# Reviewing a minibinder for a Plesiomonas hydrolase

The target was a hydrolase from Plesiomonas, possibly a single domain of it, and the binder was a 64-residue helical miniprotein.

Target sequence: MALAIFDLDDTLLAGDSASLWLEYMVNTGMAPFSMLATEQAMMQQYRKGALDMSAYLDFTLAPLRGLSVSEIQERVEQFVTHMIAPQIYPEGIARLDWHRQRGDIPLLISASPAHIVHPIARLLGIEHSLAIELETRDDCYTGQSCGTLTYREGKVIRLQQWLTEHPAYSIERSFGYSDSRNDIPLLSATDRPYVINPDRKLHSVALAQGWTVLCWNAPV

Starting binder: MSKKKKEKKKYLEKILEILEEILDKLGQLYKNGELQKYFTFEEYYKFNKALYKIYFAIEEEAEK

Here is the predicted structure of the unmutated complex.
Amino acid sequence: MALAIFDLDDTLLAGDSASLWLEYMVNTGMAPFSMLATEQAMMQQYRKGALDMSAYLDFTLAPLRGLSVSEIQERVEQFVTHMIAPQIYPEGIARLDWHRQRGDIPLLISASPAHIVHPIARLLGIEHSLAIELETRDDCYTGQSCGTLTYREGKVIRLQQWLTEHPAYSIERSFGYSDSRNDIPLLSATDRPYVINPDRKLHSVALAQGWTVLCWNAPV
Amino acid sequence: MSKKKKEKKKYLEKILEILEEILDKLGQLYKNGELQKYFTFEEYYKFNKALYKIYFAIEEEAEK
Repeated sequence: MALAIFDLDDTLLAGDSASLWLEYMVNTGMAPFSMLATEQAMMQQYRKGALDMSAYLDFTLAPLRGLSVSEIQERVEQFVTHMIAPQIYPEGIARLDWHRQRGDIPLLISASPAHIVHPIARLLGIEHSLAIELETRDDCYTGQSCGTLTYREGKVIRLQQWLTEHPAYSIERSFGYSDSRNDIPLLSATDRPYVINPDRKLHSVALAQGWTVLCWNAPV
Repeated sequence: MSKKKKEKKKYLEKILEILEEILDKLGQLYKNGELQKYFTFEEYYKFNKALYKIYFAIEEEAEK
């Protein structure tokens, strides 16, 4: 029995769940189209390390401000059905099934907000998920995140906190799965890191460290 | 920037404004519940994706 630790975006999902959620909000009239255009520009800066993650979250979470948790949960279920489920890598599902047959425990850790990550984890049959937590007041979103962000080194901090709270589980003999240089800290914390369709920096690290590289094909 | 290049960019930006208005109006039609009577989400999403592609192609041209 070992932890099998997965990133979500561009690892199990062919795409970025936070960007897809913004697109869904625009499609369904919850947010103006101008936010999608702006987010595309911010994502370019983000990929180059030039964008504050807190500023990105403040921008992309703003449409949730004042909306009830239960209303958003209903809309997220439709989003997962329509825009997430069709984009799951078949090889990712097969890998999850392989771990389940071994008696391993899947755990999802994502830099996307919890309100979408937890329902996606349910879709995938993953009991344990860590994500960017969203502040609520009187059962409504404030538009702010809270706590340590599951991003870069913050993923390791949140994982270690989770392990302390779940002493039945251990990082020993663990597997790690990600596509992104942002997860080099997470992958380095696991015993058996796998890089999935990696970006150039992560691919270079994988070659230097002897990490296994897998190529997964997007769904048709 | 030449006068001709500045005028071209001005018109491209006007086209982008028109496309934004169309996309926002479609979102509001979806929100009011009327589009769901006639279109599946898949059909509607396909139409929106086509408009997004046009929008970003024009935006790229405007930034040249």

The site was mostly helical. On the target, Glu23 and Asn27 offered polar groups between two patches, one formed by Tyr24, His82 and Met83, the other by Phe33, Leu36 and Ala37. A loop carried Gly29 and Pro32. Binder helices 1 and 3 lay against this surface.

All structures and binding changes here came from computation, and none was measured. Each round edited the baseline, meaning the best binder so far.

## The aromatic patches and the loop

Round 1, p.Phe41His/p.Tyr45Lys/p.Tyr55Met, gave much lower predicted affinity. The original binder rings had covered both target patches, and Tyr45 had hydrogen-bonded to target Glu23. The variant could not be placed reliably, so lost nonpolar surface was only a plausible cause.

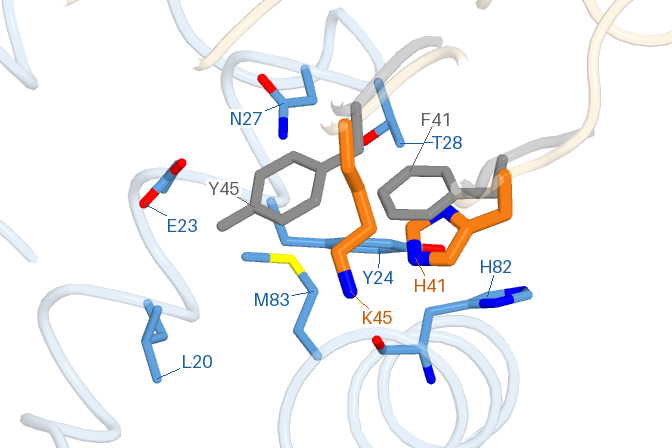
Binder p.Phe41His/p.Tyr45Lys overlaid on the baseline pose near target Glu23, Tyr24 and Met83, with old side chains gray, new ones orange and target residues blue. Dashes in these pictures mark polar contacts in a single prediction; the discussion ignores those that don't recur across predictions.

In round 2, p.Glu20Asp/p.Lys31Asp/p.Asn48Glu sharply reduced predicted binding. The replaced residues had touched target Phe33, Gly29 and Asn27, respectively. The new arrangement was uncertain, but added negative charge may have suited a site containing target Glu23 poorly.

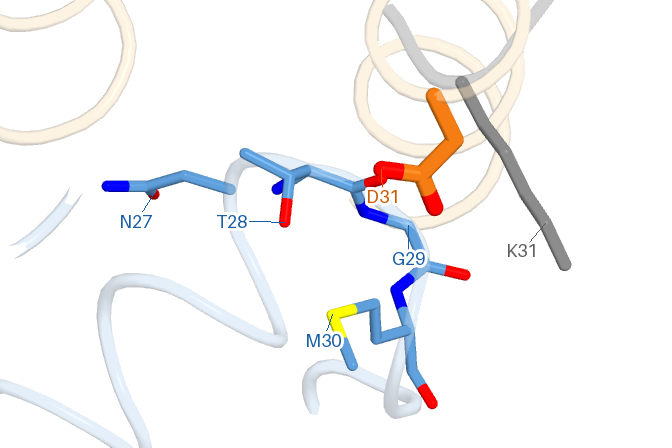
Binder p.Lys31Asp overlaid on the baseline pose beside target Thr28, Gly29 and Met30.

Round 3 tried p.Phe41Tyr/p.Lys49Gln/p.Tyr52Met, and predicted binding was essentially unchanged. Binder Gln49 gave up the salt bridge to target Glu23. Binder Met52 still met target Phe33 and Leu36 but lost Glu23 and the hydrogen bond to Asn27. Binder Tyr41 left target Met83, yet it and binder Asn48 now hydrogen-bonded to target Asn27, perhaps compensating. The edits were not kept.

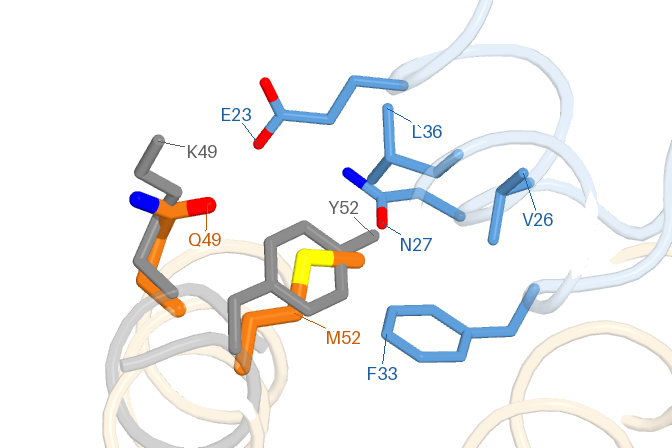
Binder p.Tyr52Met/p.Lys49Gln with target Glu23, Asn27, Phe33 and Leu36.

Predicted affinity for p.Glu20Trp/p.Phe41Thr/p.Asn48Leu, in round 4, was far lower. No dependable complex emerged. Threonine was probably too small to span target Tyr24, His82 and Met83 as binder Phe41 had, though the edits facing target Phe33 and Asn27 could also have contributed.

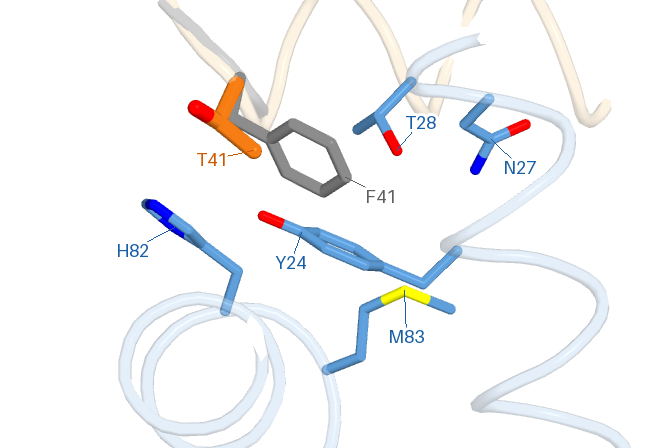
Binder p.Phe41Thr overlaid on the baseline pose near target Tyr24, His82 and Met83.

## The target backbone and Asn27

With p.Asp24Ile/p.Tyr30His/p.Tyr44Ser in round 5, predicted binding fell steeply. Binder His30 still touched target Thr28, but Ile24 and Ser44 lost their predecessors' hydrogen bonds to the backbone of target Phe33 and Asn27. Isoleucine has no polar side-chain group, and serine was probably too short. Binder Gln28 also lost its bond to target Gly29.

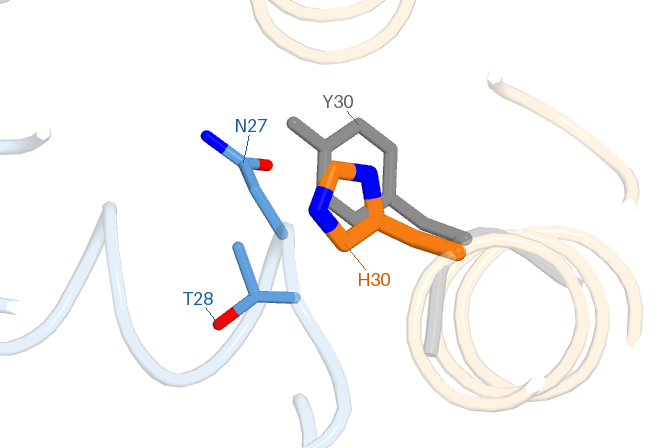
Binder p.Tyr30His beside target Asn27 and Thr28.

Round 6, p.Asp24Ala/p.Tyr44Phe/p.Tyr45Lys, left predicted affinity much lower. The complex was poorly defined. Alanine and phenylalanine lacked the groups that had bonded to the target backbone at Phe33 and Asn27, a possible cost alongside losing the binder ring over target Met83.

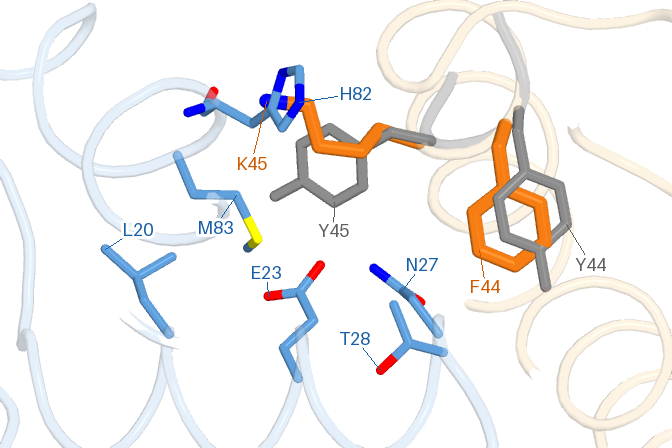
Binder p.Tyr45Lys/p.Tyr44Phe overlaid on the baseline pose near target Glu23, Asn27 and Met83.

Round 7 combined p.Lys31Asn/p.Phe41Tyr/p.Phe56Leu and greatly reduced predicted binding. Binder Asn31 gained a hydrogen bond to target Arg75, and Tyr41 traded target Met83 for Gln78. Binder Leu56 no longer held target Phe33, Ala37 or Gln40, while binder Tyr45 and Lys49 both released target Glu23. This suggested a shifted binder, for which one new bond was poor compensation.

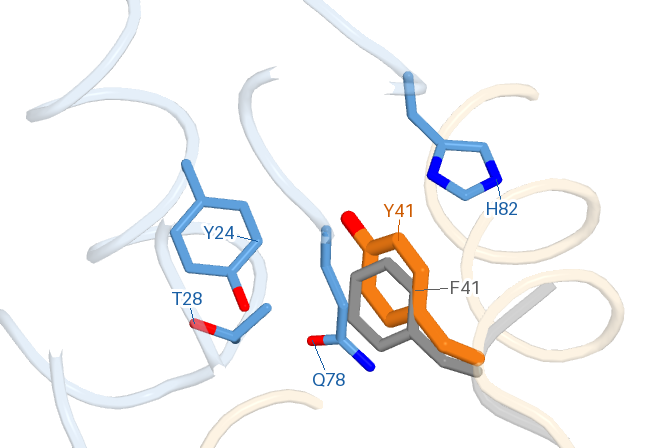
Binder p.Phe41Tyr near target Tyr24, Gln78 and His82, with the old binder overlaid on the new pose.

The edits of round 8, p.Gln28Asn/p.Lys31Glu/p.Tyr55Ala, lowered predicted affinity substantially. They shortened the binder side chain bonded to target Gly29, reversed a neighboring charge and removed a ring from target Phe33 and Ala37. With the binding geometry unresolved, none could be singled out.

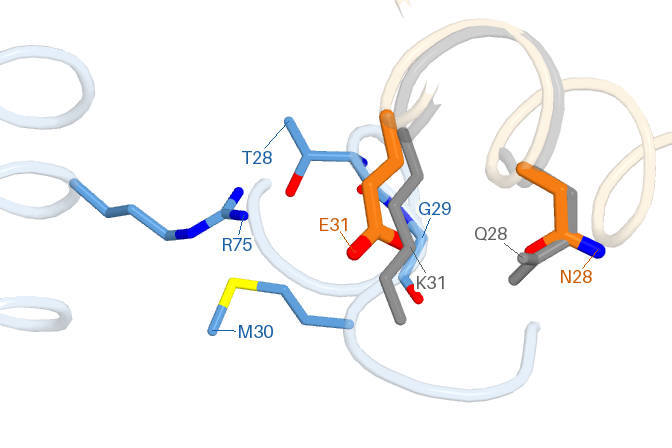
Binder p.Lys31Glu/p.Gln28Asn with target Thr28, Gly29 and Arg75.

## Around target Glu23 and Met83

In round 9, p.Tyr45Lys/p.Asn48Lys/p.Tyr52Met brought a large drop in predicted binding. Binder Lys45 formed no salt bridge with target Glu23 and only grazed Asn27, His82 and Met83. Binder Lys48 stayed against target Asn27, but Met52 held only target Phe33. Positive charge near the target's acid was apparently not enough.

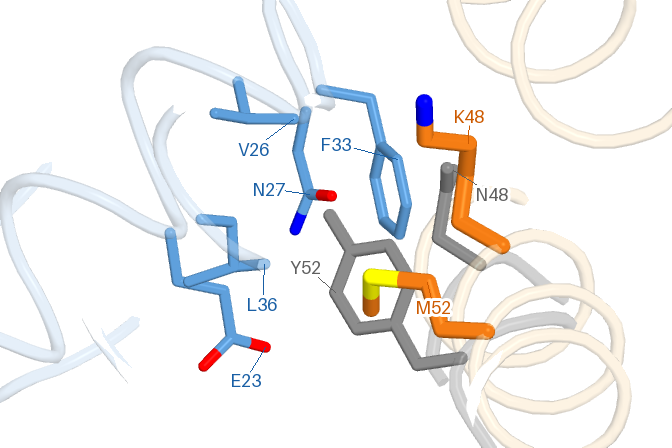
Binder p.Tyr52Met/p.Asn48Lys with target Glu23, Asn27, Phe33 and Leu36.

Predicted affinity was much lower for round 10, p.Tyr30Leu/p.Tyr45Phe/p.Phe56Trp. Binder Phe45 lacked the hydroxyl that had bonded to target Glu23, Leu30 replaced a ring beside target Thr28, and Trp56 may have crowded target Phe33 and Ala37. No trustworthy placement was available to test these explanations.

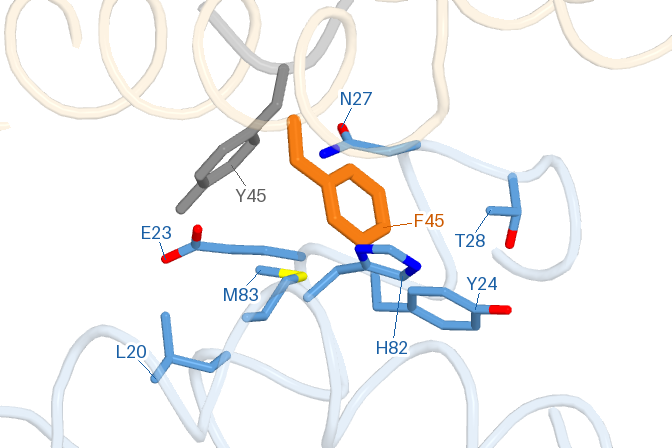
Binder p.Tyr45Phe near target Glu23, Asn27 and Met83.

Round 11, p.Phe41Met/p.Tyr55Val/p.Phe56Arg, reduced predicted binding severely. It removed aromatic rings from both target patches and introduced a charge where binder Phe56 had met target Phe33 and Ala37. The pose was uncertain, but flat nonpolar faces may have fitted better than these flexible or small replacements.

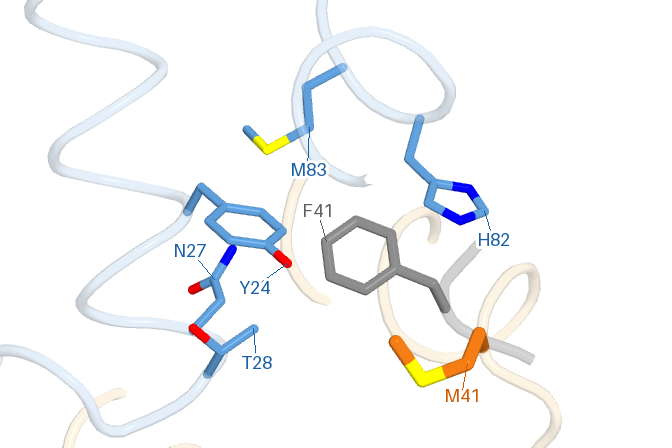
Binder p.Phe41Met near target Tyr24, His82 and Met83.

For p.Lys31Ala/p.Tyr44Arg/p.Tyr45Asn in round 12, predicted affinity was far lower. Binder Arg44 kept the bond to the target Asn27 backbone but lost the ring's packing. Binder Asn45 still touched target Met83 but bonded to Asn27 instead of Glu23, perhaps for lack of reach. Binder Ala31 only skimmed the loop, and binder Gln28, Tyr55 and Phe56 also lost contacts.

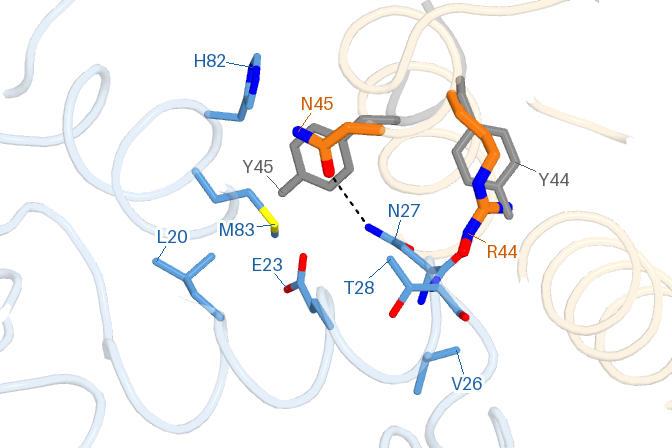
Binder p.Tyr45Asn/p.Tyr44Arg with target Glu23, Asn27 and Met83.

Round 13 introduced p.Gly27Arg/p.Tyr45Phe/p.Asn48Glu, and predicted binding was greatly reduced. Binder Gly27 had sat close to target residues 26 to 29, possibly leaving no room for arginine. The other edits removed a hydrogen-bond donor and added an acid near target Glu23. Where the variant sat remained unclear.

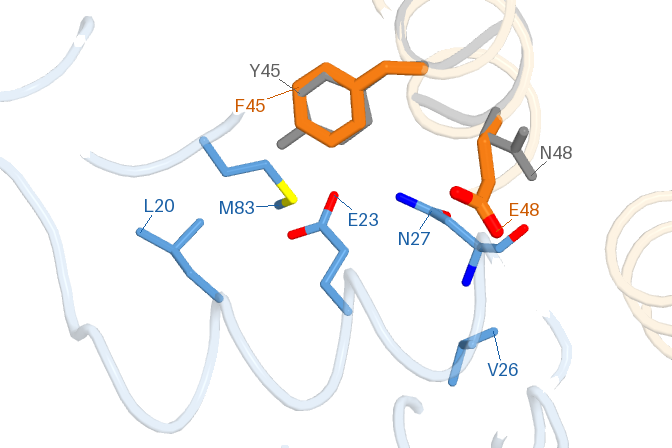
Binder p.Tyr45Phe/p.Asn48Glu overlaid on the baseline pose near target Glu23, Asn27 and Met83.

## Binder helix 3 across the site

Round 14, p.Tyr45Arg/p.Tyr52Met/p.Tyr55Trp, gave higher predicted affinity and became the baseline. Binder Arg45 formed a salt bridge with target Glu23, which binder Lys49 relinquished, and still lay against target Met83. Arginine's long reach and flat charged group may have allowed what lysine had not managed.

Binder Met52 touched target Glu23, Val26, Phe33 and Leu36, while Asn48 took over its predecessor's hydrogen bonding to target Asn27. Binder Trp55 covered target Phe33 and Ala37 with a larger ring. No edit was isolated, and Met52 had also appeared in rounds with unchanged and reduced predicted binding.

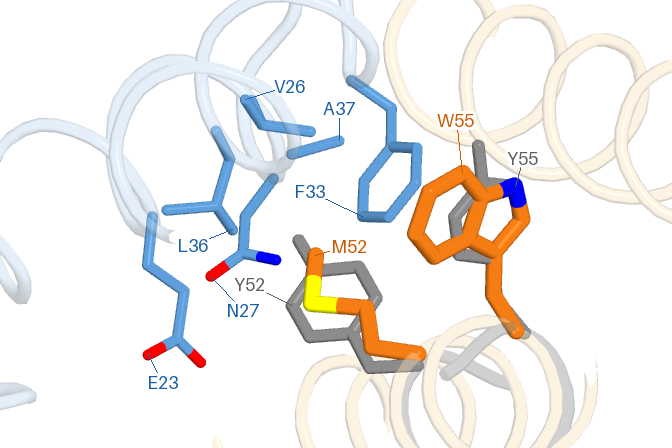
Binder p.Tyr52Met/p.Tyr55Trp with target Val26, Phe33, Leu36 and Ala37.

In round 15, p.Asp24His/p.Phe41Ala/p.Arg45Gln made predicted affinity much lower. No credible pose was found. Neutral binder Gln45 could not form a salt bridge with target Glu23, Ala41 offered little to the Tyr24 patch, and His24 replaced the acid bonded to the target Phe33 backbone.

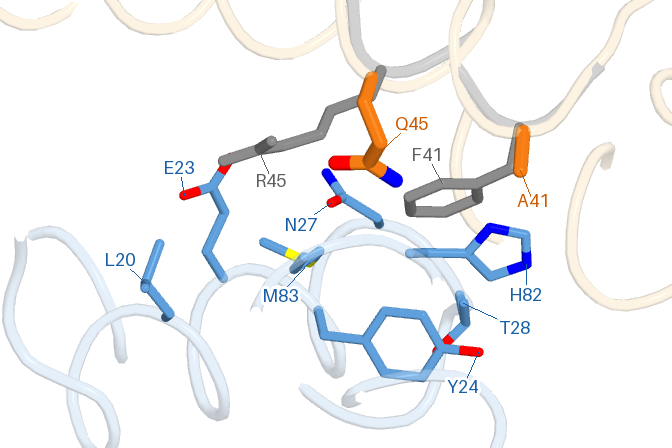
Binder p.Arg45Gln/p.Phe41Ala overlaid on the baseline pose near target Glu23, Tyr24 and Met83.

Predicted binding improved in round 16 with p.Phe41Tyr/p.Tyr44His/p.Glu59Phe, and all three edits were carried forward. Binder Tyr41 kept target Tyr24, Asn27, His82 and Met83 and added a hydrogen bond to Asn27. Binder His44 preserved both the packing and the backbone bond at target Asn27, and binder Gly27 gained a backbone-to-backbone bond with target Gly29.

A closer fit around Asn27 may have helped, although Tyr41 had brought no predicted gain in its earlier combinations. Binder position 59 made no lasting target contact before or after, so contacts did not explain its role.

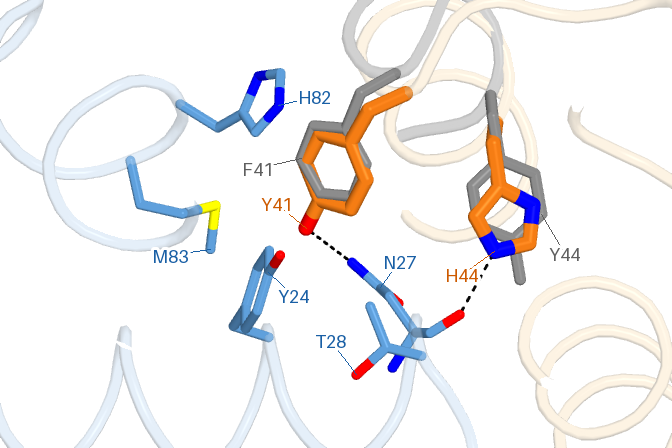
Binder p.Phe41Tyr/p.Tyr44His with target Tyr24, Asn27, His82 and Met83.

## The edge of the interface and binder helix 1

Round 17, p.Leu16Ala/p.Lys49Gln/p.Ala50Lys, left predicted binding about level and was not adopted. Binder positions 16 and 50 stayed clear of the target, and position 49 only brushed target Glu23 as either residue. With binder Arg45 supplying the salt bridge, Lys49 seemed dispensable.

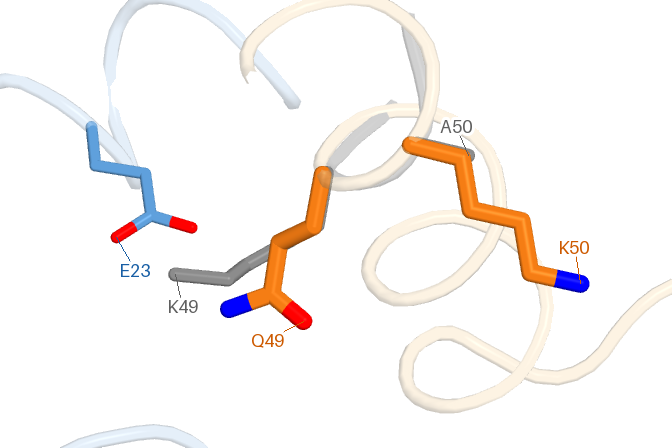
Binder p.Lys49Gln/p.Ala50Lys with target Glu23.

With p.Leu23Phe/p.Tyr30Thr/p.Arg45Gln in round 18, predicted affinity was far lower. The edits enlarged the binder residue against target Phe33, shrank the one against Thr28 and removed the charge paired with Glu23. The structure was too uncertain to apportion the loss.

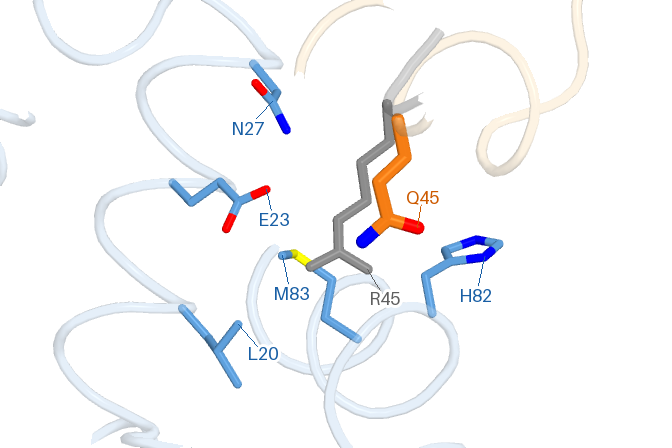
Binder p.Arg45Gln near target Glu23, Asn27 and Met83.

## The resulting complex

The round 16 design was the best overall, with a confidently modelled interface and higher predicted affinity than the start. It carried p.Phe41Tyr/p.Tyr44His/p.Tyr45Arg/p.Tyr52Met/p.Tyr55Trp/p.Glu59Phe.

Final binder: MSKKKKEKKKYLEKILEILEEILDKLGQLYKNGELQKYFTYEEHRKFNKALMKIWFAIFEEAEK

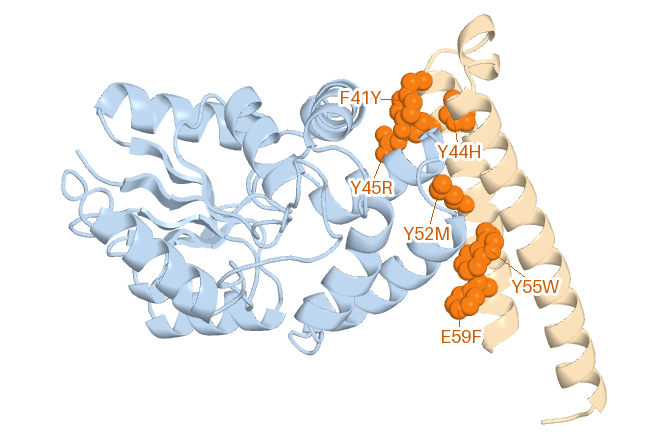
The whole final complex, with the target pale blue, the binder pale orange and side chains differing from the start as orange spheres.

## What this target wants from a binder

The predictions favored nonpolar cover on both target patches, with hydrogen bonds between them. On the binder, this meant phenylalanine or tyrosine at 41 against target Tyr24, His82 and Met83. Against the target Phe33 patch, it meant methionine or tyrosine at 52 and aromatic rings at 55 and 56, with Leu23 alongside.

Binder position 45 was best served by a long hydrogen-bond donor reaching target Glu23 while covering Met83, with arginine in the best design. Target Asn27 was matched by a hydrogen-bonding ring at binder 44 and a neutral amide at 48. On binder helix 1, the favored designs retained Asp24, Gly27 and Gln28 for target backbone bonds, with Tyr30 and Lys31 beside the loop.

The predictions argued against small residues at binder 41 or 55, replacing Phe56, lysine, phenylalanine or amides at 45, and acids at 31 or 48. Binder positions 16, 49 and 50 appeared tolerant. Because every round combined edits, these preferences remained inferences.